# Side-chain choices in a minibinder against a bacterial cupin domain-containing protein

Target sequence: MEPGSRSALAHWHEAEDEMILVLEGEITLVEGDCETLLRPGDAAAFKAGVPVAHCLEDRSDRPTRCLVVGTRAPVDRIVYPGHDRICHRDRSQPDDVWTDLAGRPASTPYA

Starting binder, 85 residues: QDYYGMSDEEIERLVEKLAKVIEKILAEVGLATPKVRKVVRAFLRNALKRAREKGSGGAKMRFAIVELFDEDEPEVLELNIDDDF

The two are predicted to dock like this:
């Protein structure tokens, strides 16, 4: 990862558990106003349904390797509170459906 | 297989299977310490118990193991807990 890189926009999952574990380098976990530096052997877990958005930022000048372990639910909602977006994921379908937080159709927040 | 009725014993067997995959990766980088192994197993156990509690209703849960190396395509290991692996 390039310095200053971010793997995904800050989000939380309704139906999927996720853990990250740093293998090499370091990465900053951002959760609201809280920032935590994670080093090799450090882990963070994100319980399904907990509405605290998180993202990872590589603020180092070195490559960072992470192991990401997660469940894959048949249906999930991925909420991006800071971007007014919800990804409605149905893994039986080829594409995600996006709405804003009010449930109105919206475009993906990614380029 | 129906995850809704999984016993605690069945969950522990799945935790063992999944943890071994993860612990092998950790050992390759010198991080398979007792502390890290406990964290991994706790995560897996809690995730499987949550899947059981939701009563998936015939839906299946999958574990995806993703290894990120750099900006190039990350290495992804996807393990379906319904399959042998």
């Amino acid at each position: 990862m390039e310095p200053g890189s971010r793997s995904a926009l800050a989000h939380w999952h309704e139906a999927e558990d996720e853990m990250i574990l740093v293998l090499e380098g370091e990465i900053t976990l951002v959760e609201g106003d809280c920032e935590t530096l994670l080093r090799p052997g450090d882990a963070a877990a994100f319980k399904a349904g907990v509405p605290v958005a998180h993202c990872l930022e590589d603020r180092s000048d070195r490559p960072t390797r992470c192991l990401v372990v997660g469940t894959r639910a048949p249906v999930d909602r991925i909420v991006y509170p800071g971007h007014d977006r919800i990804c409605h994921r149905d893994r039986s379908q080829p594409d995600d459906v996006w709405t804003d937080l009010a449930g109105r159709p919206a475009s993906t927040p990614y380029a | 297989q129906d995850y809704y009725g999984m016993s605690d014993e069945e969950i522990e067997r799945l935790v063992e299977k999944l943890a071994k995959v993860i612990e092998k990766i950790l050992a390759e980088v010198g991080l398979a310490t007792p502390k890290v192994r406990k964290v991994v197993r706790a995560f897996l156990r809690n995730a499987l118990k949550r899947a059981r509690e939701k009563g998936s209703g015939g839906a299946k849960m999958r574990f995806a193991i993703v290894e990120l190396f750099d900006e190039d395509e990350p290495e992804v290991l996807e393990l379906n807990i319904d399959d042998d692996f």

The site lay across the target's β-strands. Target residues Met19, Leu21, Leu23 and Val69 formed a nonpolar surface, bordered by acidic Asp17 and Glu18 and basic Lys47 and Arg72.

The starting binder covered this surface with Ile22 and Leu26 from helix 1, Leu31 from the following loop, and Phe43 from helix 2, while its strand lay beside target Val69, Thr71 and Arg72. All structures and changes in binding described here were computed, with nothing measured experimentally. Each variant was built on and compared with the current lead, initially the starting design.

## The nonpolar surface and its borders

F43D was predicted to bind far worse. Binder Phe43 had rested against target Met19 and Val69, alongside Asp17 and Glu18, and with aspartate there the binder could not be placed reliably. The substitution probably both removed nonpolar packing and brought a negative charge up to an acidic patch.

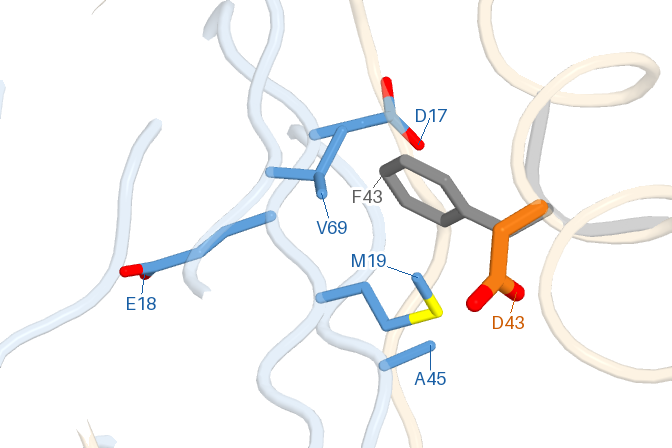
F43D laid onto the earlier pose, with the old side chain gray, the new one orange, and target Asp17, Glu18, Met19, Ala45 and Val69 blue. Here and below, any dashes link polar atoms that lie close in one sampled model; a bond that most other predictions lack is treated as absent in the text.

The combination of L26R, M61E and F69Y was also predicted to bind far worse. Binder Leu26 had contacted target Leu21, and strand residue Met61 had met target Thr71, whereas loop residue Phe69 had no consistent partner. No dependable binding arrangement emerged. Placing charges at packing positions was a plausible cause, although no substitution was tested alone.

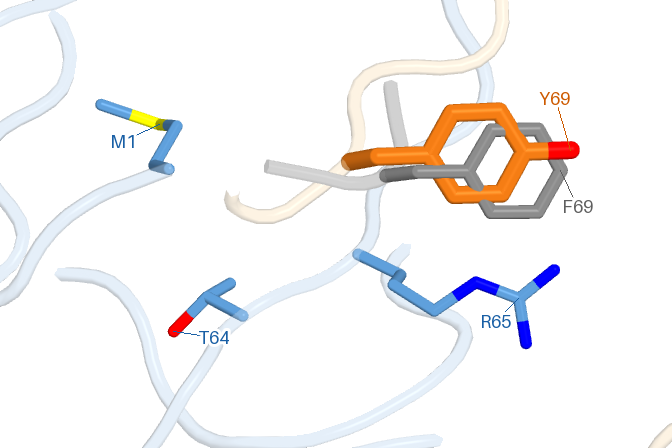
F69Y with target Met1, Thr64 and Arg65.

Predicted binding was much worse with F43M, M61F and V66S, and the binder's placement was again uncertain. This variant removed the ring lying on target Met19 and Val69, added a ring near Thr71, and made binder position 66 polar where it had grazed target Cys66 and Val68. Any of these could have disturbed the fit.

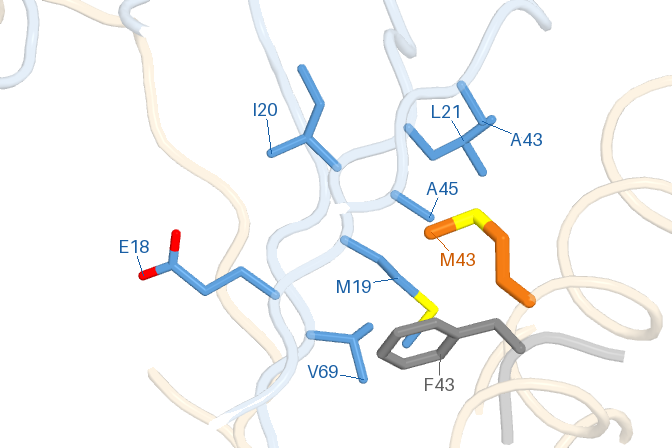
F43M with target residues including Glu18, Met19, Leu21 and Val69.

A variant with the loop substitutions A59L, E71L and E78D was predicted to bind worse. The binder shifted, its new Leu59 and Leu71 reaching target Thr71 and Ser7, respectively. However, the shorter Asp78 lost the salt bridge that Glu78 had made with target Arg72, and binder Met61 left target Thr71. The new packing apparently did not compensate.

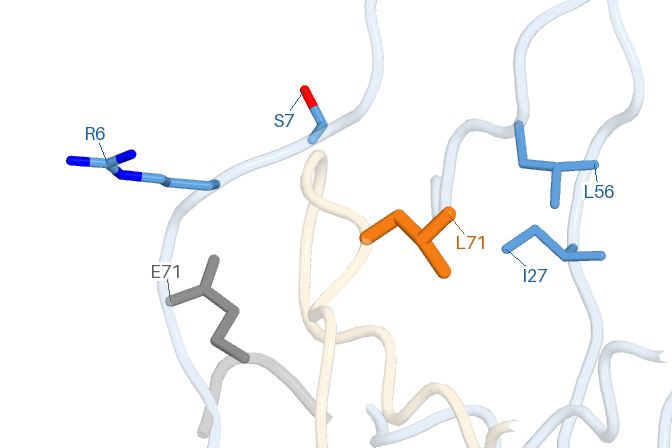
E71L with target Arg6, Ser7, Ile27 and Leu56, the old binder laid onto the new pose.

## The binder's strand and helix 2

With F43W, R62Y and F69N, the binder was predicted to bind about as well as before. Its Arg62 had sat near the like charge of target Arg72. Tyr62 instead hydrogen-bonded to target Glu18 and the Met1 backbone, and paired its own backbone with Gly70. Binder Trp43 kept the phenylalanine's contacts and added target Gly70, while Asn69 hydrogen-bonded to target Asp58. Gains may have been offset by costs that the contacts did not reveal, and the starting design remained the current lead.

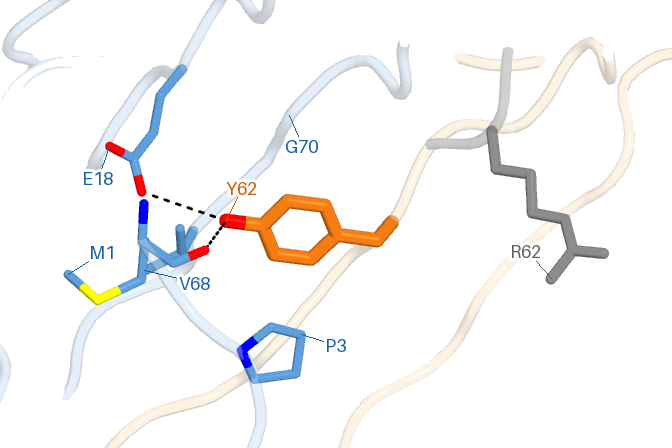
R62Y with target Met1, Pro3, Glu18, Val68 and Gly70, the old binder laid onto the new pose.

Together, V39I, K54F and R62Y were predicted to bind better, and this variant became the current lead. Binder Tyr62 again hydrogen-bonded to target Glu18 and Gly70, and lay against Val68, Thr71 and Arg72. In helix 2, Phe54 exchanged the lysine's hydrogen bond to the target Glu14 backbone for contact with Ala15, Ala73 and Pro74. Binder Ile39, like the valine before it, only brushed target Met19 and Ala43. Relief of charge repulsion and added aromatic packing were both plausible contributors.

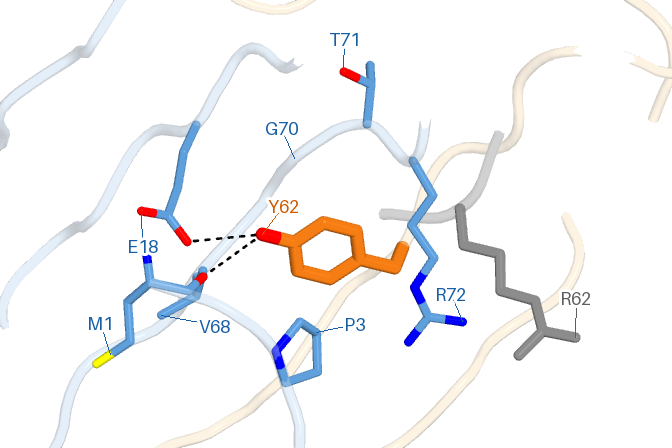
R62Y with target residues including Glu18, Val68, Gly70 and Arg72, the old binder laid onto the new pose.

Pairing the reversals F54K and Y62R with D70S made predicted binding worse. In a shifted pose, binder Lys54 made only glancing contact, and Arg62 lost the bonds to target Glu18 and Gly70, pairing with the Arg72 backbone and approaching positively charged Arg91. Binder loop residue Ser70 gained a backbone bond to target Thr64. The result supported a role for one or both aromatic residues without separating them from D70S.

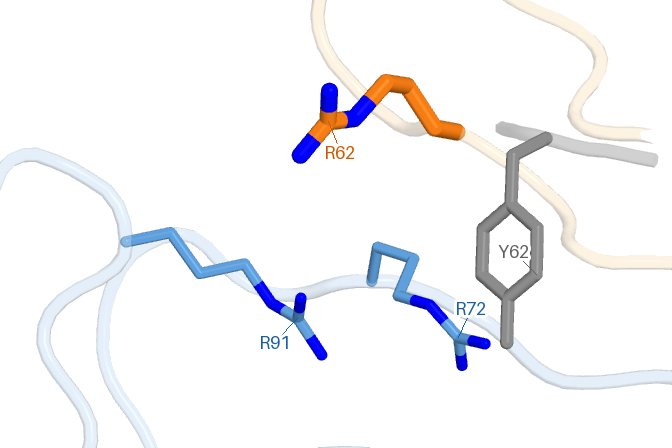
Y62R with target Arg72 and Arg91, the old binder laid onto the new pose.

I65L left predicted binding essentially unchanged and was not kept. On the binder's strand, leucine settled against target Leu67, which isoleucine had only skimmed, and Glu67 reached target Pro63. Binder Val36 and Val76 meanwhile lost target Gly41 and Met1, suggesting an even exchange.

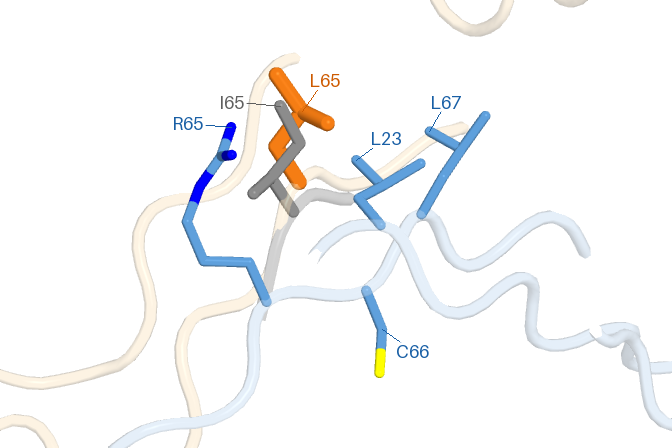
I65L with target Leu23, Arg65, Cys66 and Leu67.

The A51E variant was predicted to bind better and became the current lead. Ala51, in helix 2, had no regular target contact, and glutamate placed a like charge near target Asp17. Binder Asn46 also lost a hydrogen bond to target Asp17, and Phe54 lost contact with target Ala73 and Pro74. The gain belonged to this substitution alone, but the contacts did not explain it.

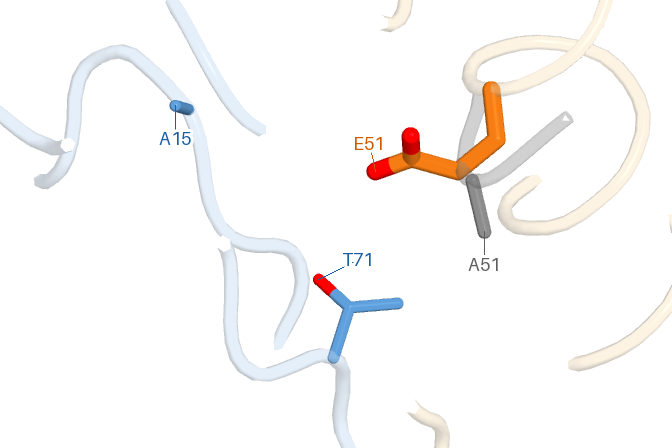
A51E with target Ala15 and Thr71.

Worse binding was predicted for F43W, L68V and E71D. Binder Trp43 retained the existing packing and hydrogen-bonded to the target Glu18 backbone, but binder Tyr62 lost its bond to that residue. Loop residue Leu68 had contacted target Arg6 and Ile27 and paired with the Thr64 backbone, whereas Val68 met only target Cys66. Binder Asp71 lost a marginal contact with target Arg6. Either the bulkier ring or the altered loop could have been responsible.

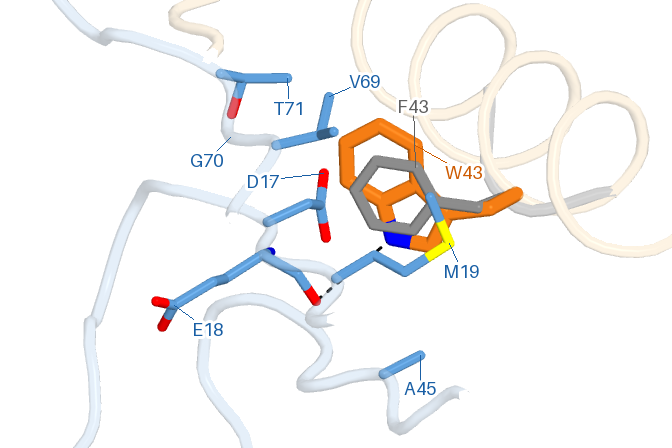
F43W with target residues including Asp17, Glu18, Met19 and Val69.

## Around target Gly41 and along the paired strands

K35R made no appreciable difference to predicted binding and was not carried forward. Lys35 in helix 2 had lacked a stable partner, while arginine formed a salt bridge with target Asp42 and a hydrogen bond to the Gly41 backbone. Polar contacts at an interface's edge compete with water, which may explain their small value here.

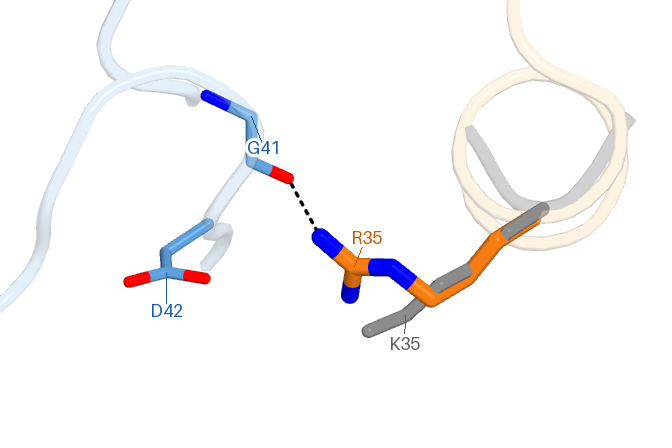
K35R with target Gly41 and Asp42.

K60L was predicted to bind far worse. Both lysine and leucine at this binder strand position made a backbone hydrogen bond with target Arg72. The side chain evidently mattered, but the unchanged contact gave no reason why.

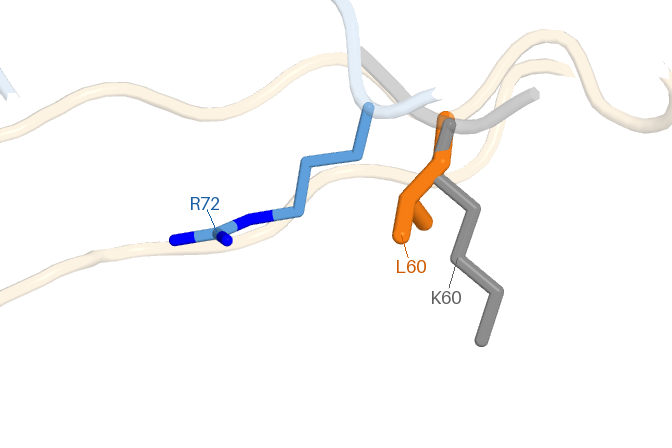
K60L with target Arg72.

The variant carrying L26M, L31K and E67Y was predicted to bind worse. Binder Met26 kept target Leu21 and added Leu23, while Lys31 lost target Leu23 but stayed against Pro40 and Gly41. Binder Tyr67 lay on target Arg65, as glutamate had. Some neighboring contacts formed, although binder Phe43 lost target Gly70. A charge at position 31, beside the nonpolar surface, was one possible cost.

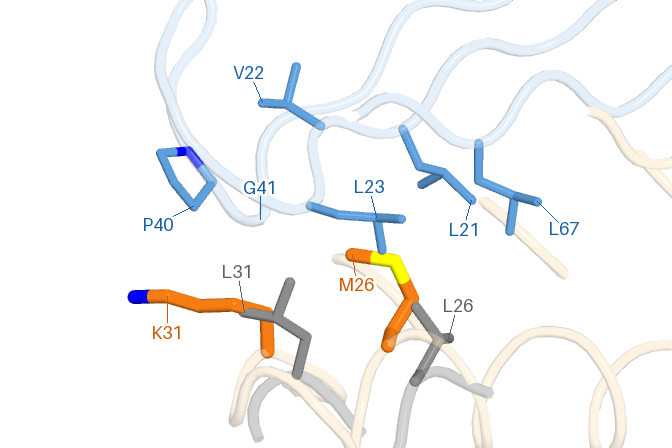
L31K and L26M with target residues including Leu21, Leu23, Pro40 and Gly41.

For E67P, the prediction was much worse binding. Binder Glu67 had leaned on target Arg65, which proline scarcely reached, and binder Phe63 lost contact with target Leu67. Proline restricts the backbone and lacks an amide hydrogen, so it probably distorted the strand between binder Val66 and Leu68, both paired with the target's backbone in the current lead.

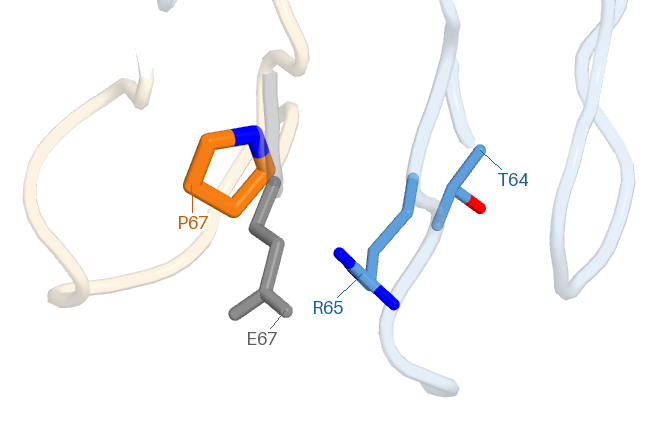
E67P with target Thr64 and Arg65.

N46H, K60R and E67S together were predicted to bind worse. In helix 2, His46 turned faint contacts into a hydrogen bond with target Asp17 and packing against Lys47. Binder Arg60 preserved the backbone bond to target Arg72, while Ser67 largely lost target Arg65. This variant alone could not locate the cost.

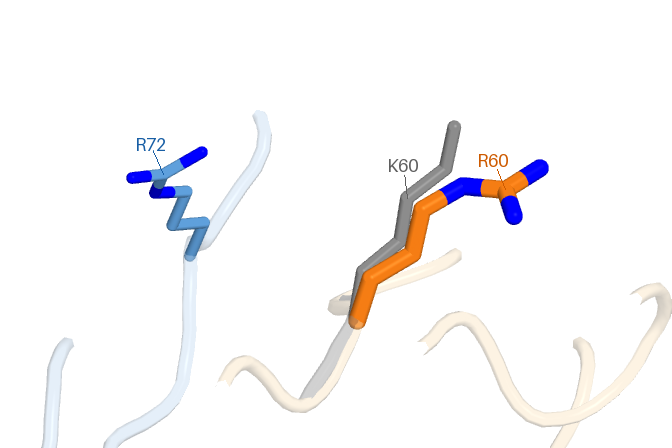
K60R with target Arg72.

K60R by itself also gave worse predicted binding, although the backbone bond to target Arg72 persisted. It could therefore have contributed to the preceding result. Because both leucine and arginine fared worse than lysine, positive charge alone did not account for the preference at binder position 60.

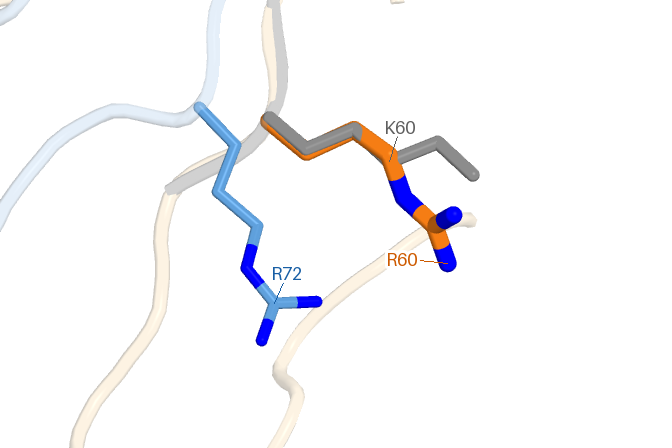
K60R shown with target residue Arg72.

## What this target wants from a binder

The best design carried V39I, A51E, K54F and R62Y, had a confidently modelled interface, and was predicted to bind better than the start.

Final binder sequence: QDYYGMSDEEIERLVEKLAKVIEKILAEVGLATPKVRKIVRAFLRNALKREREFGSGGAKMYFAIVELFDEDEPEVLELNIDDDF

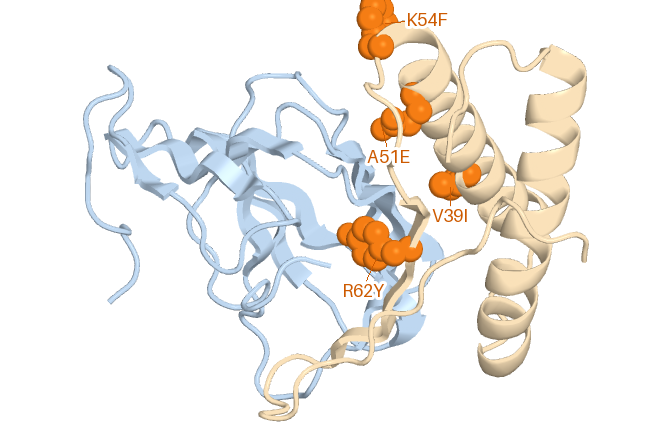
The whole final complex, with the target pale blue, the binder pale orange, and side chains that differ from the start as orange spheres.

The predictions favored a design with nonpolar binder residues Ile22, Leu26, Leu31, Phe43 and Phe63 over target Met19, Leu21, Leu23, Leu67 and Val69, and binder Arg50 in a salt bridge with target Asp17. Binder positions 60, 62, 64, 66 and 68 paired their backbones with the target from Arg72 to Thr64. Lysine was the preferred side chain among those tried at 60, and tyrosine at 62 combined packing with a hydrogen bond to target Glu18. Glutamate at 51 helped for unexplained reasons, whereas Ile39, Phe54 and Tyr62 were favored only as a group.

The predictions argued against aspartate at 43, proline at 67, and leucine or arginine at 60. Less directly, they discouraged charges at packing positions 26, 31 and 61, and arginine at 62. Additional contacts alone were an unreliable guide to better predicted binding.